Side-chain changes in a minibinder against a phage protein

The starting design was an 84-residue minibinder that laid its strands and connecting loops against a mostly helical patch of the target, a phage protein. All structures and outcomes here were computed, so however believable, they are predictions rather than measurements.

Target sequence: MKENKVITLIIGENEINFEPNIIAYNSMINDMTMDNKIVPIVTYLRRIVWPASKAALDELLQIPGAAMQMVERVNAEYAPKLDIEIKN

Starting binder: SILDAEFKFVQEGNDLILTKPDGRLIAAASLNKKGKINLVVWIYDEDEEDYNYDYKEYKIEIDGNPLDRALILAAVKEVYAAAQ

The binder's Glu12, Asp15, Ala28 and Ser30 gathered around target Asn36, Ile38 and Val39. Its Leu25, Trp42, Tyr44 and Tyr55 met target Arg46, while its Glu57 and Lys59 formed salt bridges with target Arg47 and Asp31, respectively. Each variant was compared with the baseline, the best design up to that point.

Tyr55→Asp, on strand 5, left predicted binding unchanged. The tyrosine had rested against target Arg46 and Lys54 and hydrogen-bonded to the Arg46 backbone. Aspartate formed salt bridges with both, so charge pairing may have compensated for the missing ring. Tyr55 stayed.

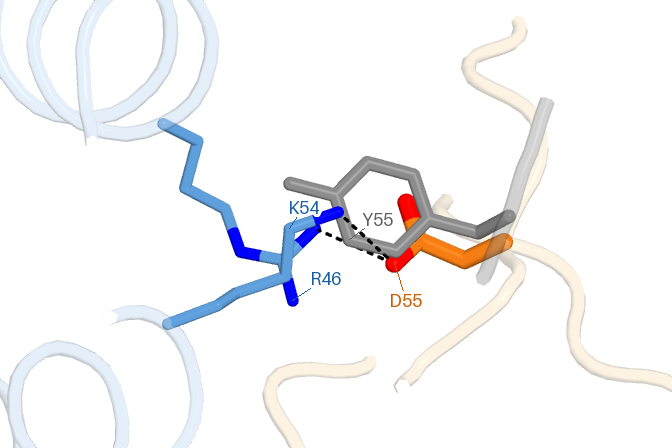
Tyr55→Asp beside target Arg46 and Lys54, with the old side chain gray, the new one orange and target residues blue. In every panel, a dashed line is a polar contact in that particular model; some don't hold up in repeat predictions, and the text doesn't count them.

Asp15→Trp on strand 2, with Pro21→Leu in a loop, was predicted to diminish binding sharply, and the variant could not be placed reliably. Asp15 had hydrogen-bonded to target Asn36 and the backbone of Ile38 and Val39, whereas Pro21 only grazed target Gln62. A bulky indole cannot accept those bonds, making it the likelier culprit, though the changes were not separated.

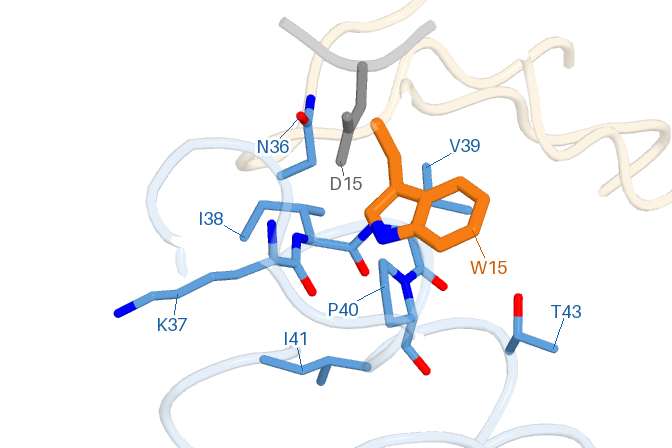
Asp15→Trp laid onto the earlier pose, near target Asn36, Ile38 and Val39.

The loop change Tyr51→Pro made no real difference to predicted binding and was dropped. Contact with target Ala55 disappeared, suggesting that it had contributed little.

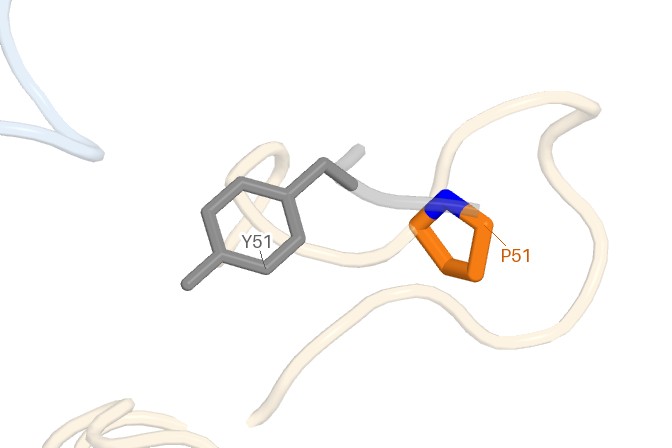
Tyr51→Pro, with the old binder laid onto the new pose.

With Leu25→Glu, also in a loop, the design was far less likely to bind, by the model, and had no dependable pose. Leucine had leaned on target Arg46. Glutamate might seem a natural partner for arginine, but it probably sacrificed nonpolar packing and brought negative charge near target Asp58.

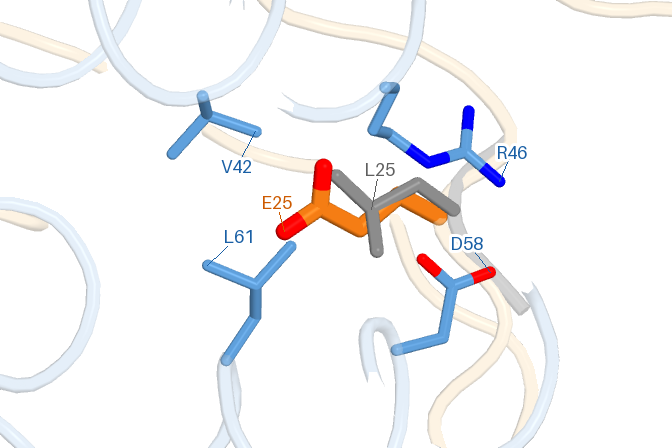
Leu25→Glu laid onto the earlier pose, near target Val42, Arg46, Asp58 and Leu61.

Glu49→Asp left the modelled interaction about as strong as before and was not kept. Both acids sat in a loop without steady target contact.

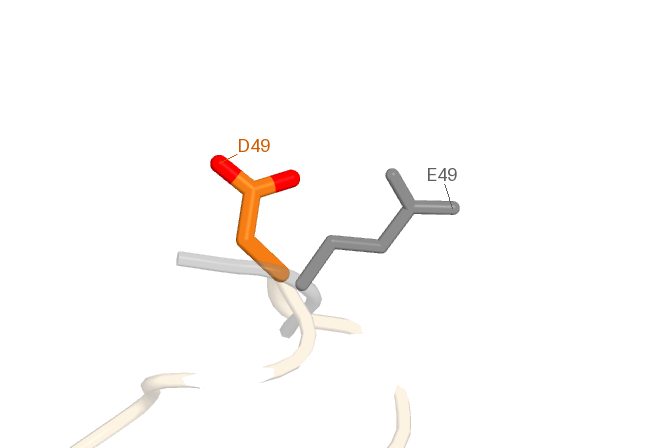
Glu49→Asp on the binder.

Lys56→Glu, on strand 5, improved predicted binding and entered the baseline. Neither residue held a contact with the target, so the contacts do not explain why this charge reversal helped.

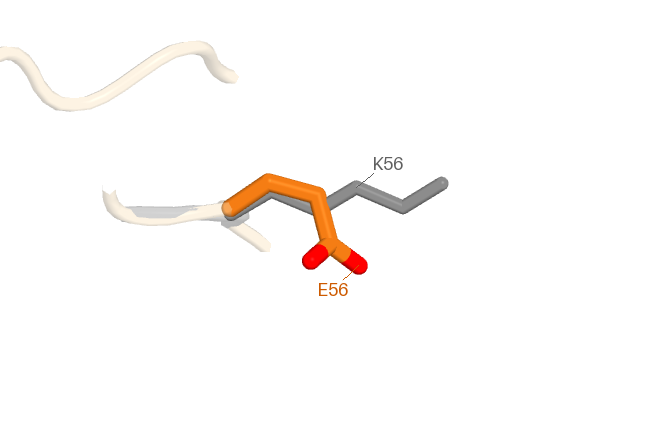
Lys56→Glu on the binder.

Leu31→Lys, on strand 3, brought no predicted gain or loss, and leucine stayed. It had brushed target Thr33 and Asn36, and lysine brushed only Asn36, consistent with a peripheral side chain.

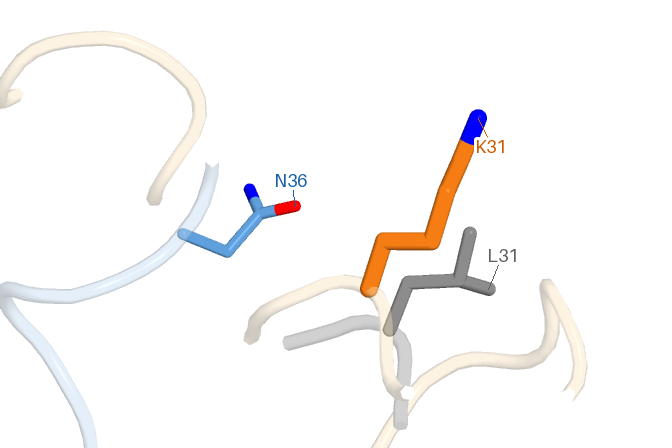
Leu31→Lys beside target Asn36.

After Tyr58→Arg, on strand 5, predicted binding held level and the baseline stood. Neither side chain engaged the target. The binder's Asp15 lost its bond to the target Ile38 backbone, without evident cost.

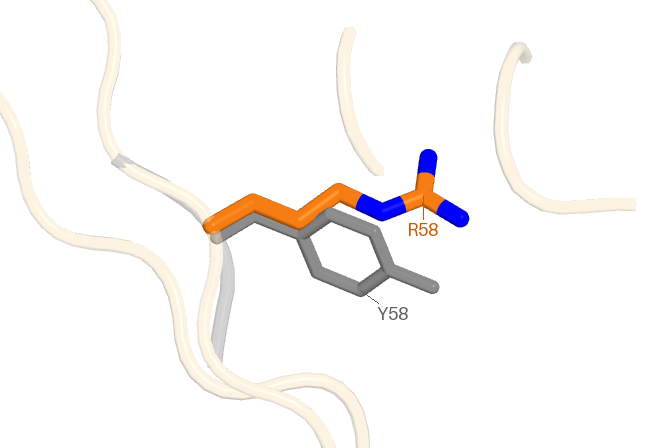
Tyr58→Arg on the binder.

Ala28→Ile on strand 3, paired with Asn38→Lys on strand 4, caused a large predicted loss and left the pose uncertain. Ala28 had sat against target Val39, and the binder's Asn38 had just reached target Asp31. Isoleucine may have crowded the valine, but this pair cannot assign the blame.

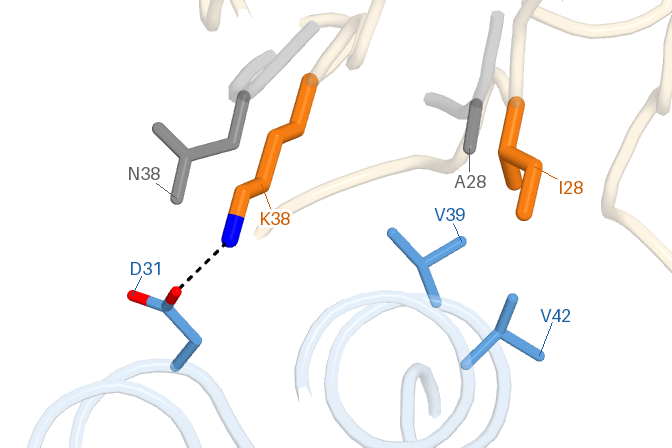
Ala28→Ile and Asn38→Lys with target Asp31, Val39 and Val42.

Val10→Ile and Ile17→Leu, on strands 1 and 2, were together predicted to boost binding, and both were carried forward. The longer Ile10 reached target Gln62, which valine had not, while Leu17 kept a light touch on target Val39 and left Ile38. New hydrogen bonds joined binder Lys8 to target Gln62, and binder Glu12 and Asn14 to the target backbone at Gly65 and Asp35, respectively. The pair may have settled the strands more snugly, though neither change can be credited alone.

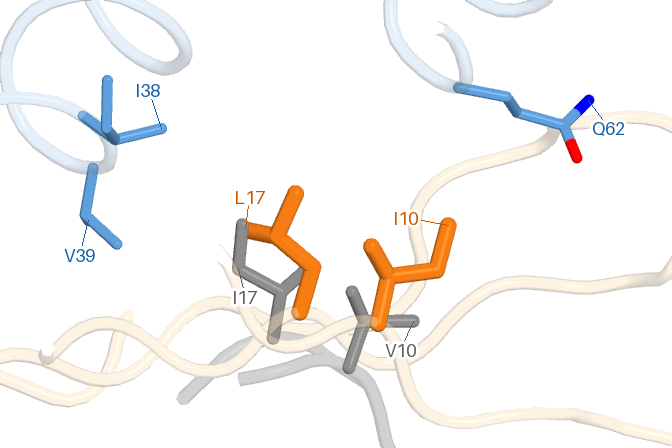
Val10→Ile and Ile17→Leu with target Ile38, Val39 and Gln62.

Glu12→Lys on strand 1, with Arg24→Leu in a loop, made the modelled interaction much weaker. Lys12 still lay against target Ile38 but lacked the bond to Gly65, and Leu24 gave up a faint contact with target Asp58. Binder Asn14 also lost its bond to target Asp35, and binder Asp15 its packing against Ile38. Either charge alteration could have been responsible.

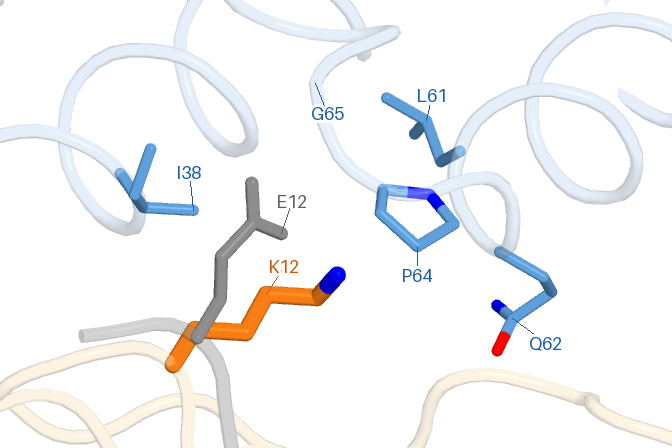
Glu12→Lys near target Ile38, Gln62 and Gly65.

Lys59→Glu, on strand 5, greatly reduced predicted binding, with no trustworthy pose remaining. In this baseline the lysine only skimmed target Asp31, but glutamate would set one acid near another, so repulsion is a reasonable inference.

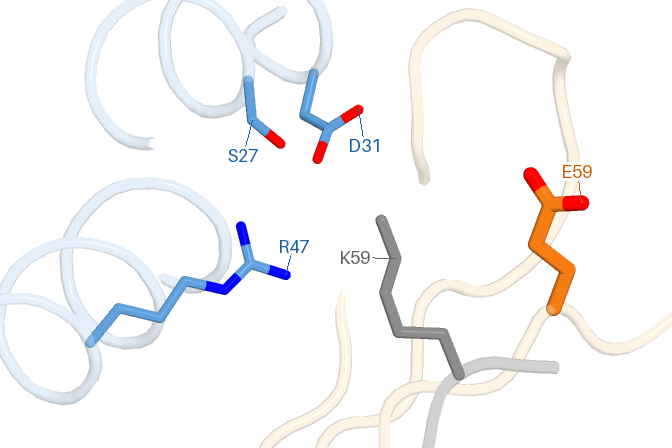
Lys59→Glu laid onto the earlier pose, near target Ser27, Asp31 and Arg47.

Ala28→Val, made alone, weakened the modelled interaction. Valine still met target Val39, but binder Asn14 and Lys33 lost their bonds to the target backbone at Asp35 and Asn30. A branched side chain may have propped the surfaces apart, which would also fit the earlier isoleucine variant.

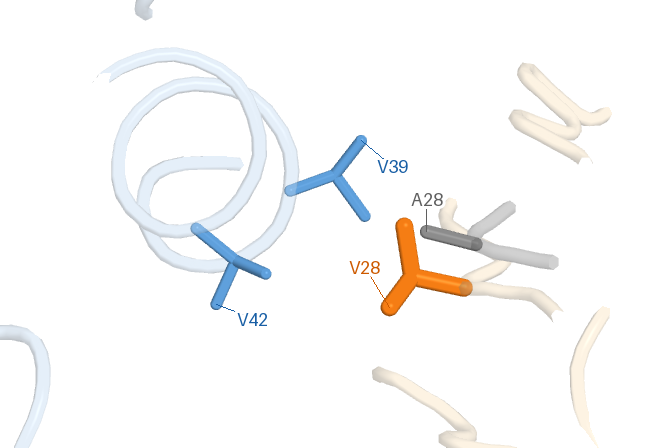
Ala28→Val beside target Val39 and Val42.

Asp15→Glu gave a predicted gain and became part of the baseline. Glutamate gave up the hydrogen bond to target Asn36, but kept the packing and the backbone bonds to Ile38 and Val39, and added a bond to the Lys37 backbone. These target residues begin a helix, where exposed backbone NH groups welcome a carboxylate, and the extra methylene probably improved its reach. The binder's Ser30 and Leu31 backbone also engaged target Asn36, although the bonds to target Gly65 and Asp35 were lost.

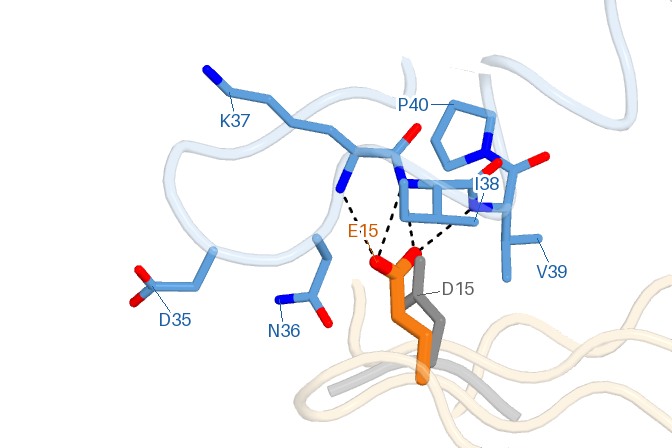
Asp15→Glu beside target Asn36, Lys37, Ile38 and Val39.

The loop change Asp22→Ile made binding much less likely, by the model, and no reliable pose emerged. Aspartate had made only glancing contact with target Gln62, too little to explain the result. It may instead have supported the loop's shape, as aspartates often do in turns.

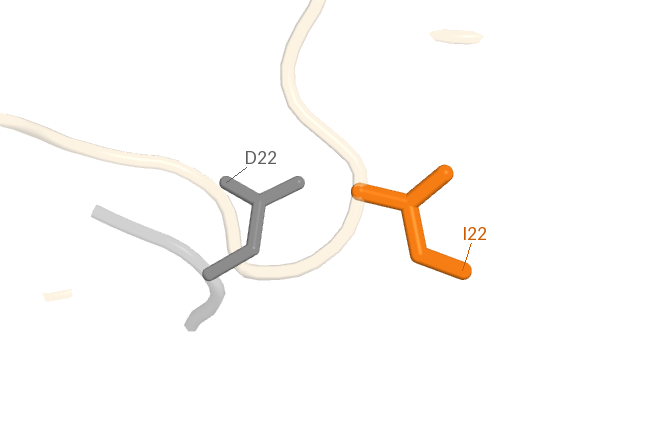
Asp22→Ile laid onto the earlier pose.

Val40→Ala, on strand 4, was predicted to diminish binding. Valine had lightly touched target Val39 and Thr43, and alanine fell short of both. Lost nonpolar coverage or alanine's lower preference for strands could account for this.

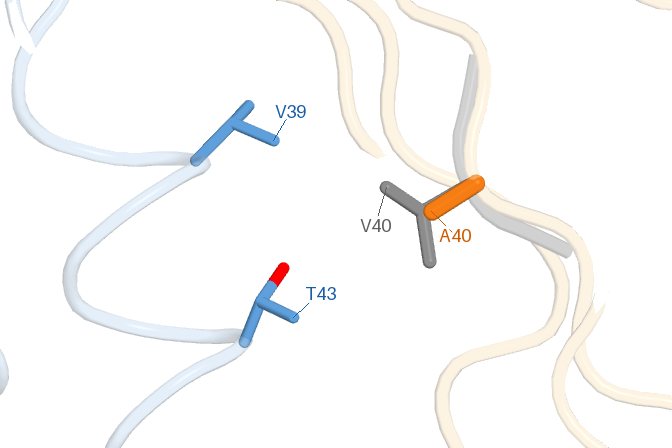
Val40→Ala near target Val39 and Thr43.

With Glu15→Asn, predicted binding was reduced. Asparagine kept the bond to the target Val39 backbone but lost those to Lys37 and Ile38, along with packing against Asn36. Binder Glu12 regained its bond to target Gly65, which did not make up the difference. A shorter, neutral side chain seemed less suited to the start of this helix.

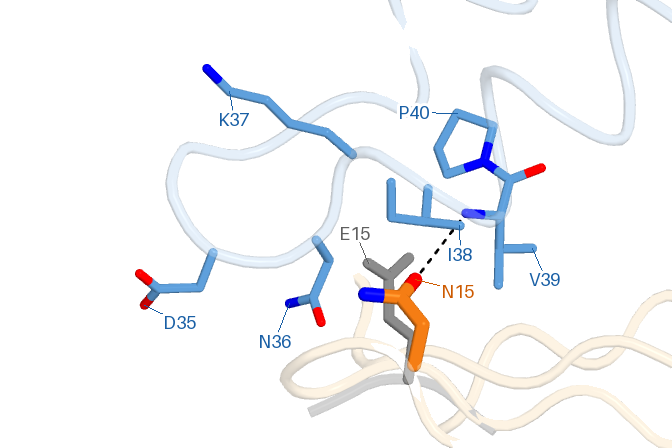
Glu15→Asn beside target Asn36, Lys37, Ile38 and Val39.

Glu12→Tyr with Pro21→Asn left predicted binding essentially unchanged, and neither was adopted. Tyrosine rested on target Ile38 as glutamate had, while Asn21 lost proline's marginal contact with target Gln62. An acid at position 12 therefore appeared dispensable in this setting.

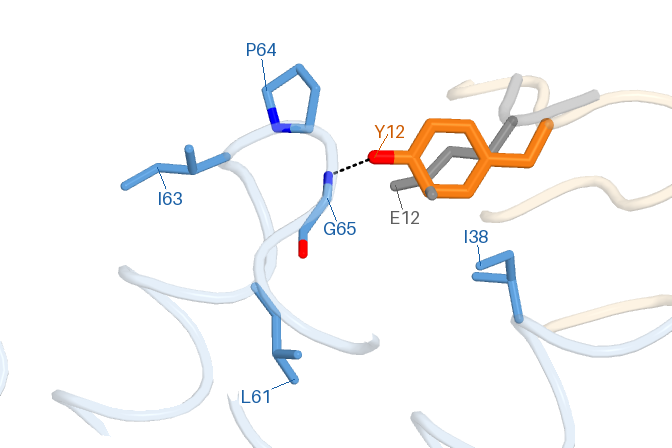
Glu12→Tyr near target Ile38, Leu61 and Pro64.

The best design combined Val10→Ile, Asp15→Glu, Ile17→Leu and Lys56→Glu. By the model, it was far more likely to bind than the starting design, and its interface was predicted with confidence.

Final binder: SILDAEFKFIQEGNELLLTKPDGRLIAAASLNKKGKINLVVWIYDEDEEDYNYDYEEYKIEIDGNPLDRALILAAVKEVYAAAQ

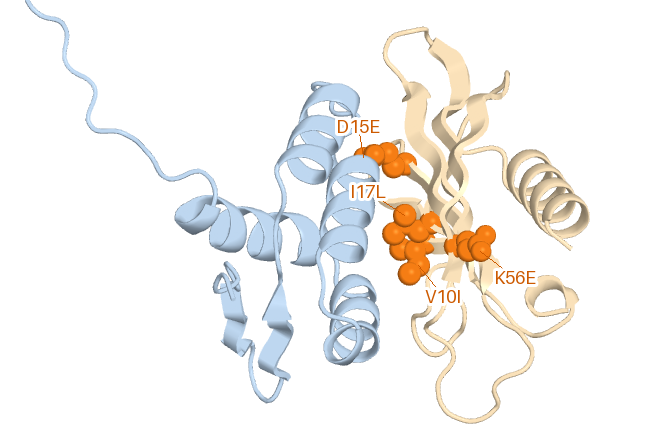
The final complex, with the target pale blue, the binder pale orange and side chains that differ from the start as orange spheres.

Overall, the predictions favored an acid at binder position 15, preferably glutamate, to meet the target backbone from Lys37 to Val39. Around target Val39 they favored a small alanine at binder position 28 and valine over alanine at 40. They also preferred Ile10 and Leu17 as a pair, and Glu56 for reasons the contacts did not reveal. The rest of the modelled interface set nonpolar Leu25 and aromatic Trp42, Tyr44 and Tyr55 around target Arg46, with aspartate tolerated at 55. Binder Tyr53 lay along target Lys54, and binder Glu57 and Lys59 complemented the charges of target Arg47 and Asp31, although positions 42, 44, 53 and 57 were never varied.

The predictions argued against acids at binder positions 25 and 59, added bulk at 28, asparagine at 15 and isoleucine in place of Asp22. Trp15 with Leu21, and Lys12 with Leu24, were disfavored as pairs. Even lightly touching residues deserved care, since changes at 22, 40 and 59 each brought a predicted loss.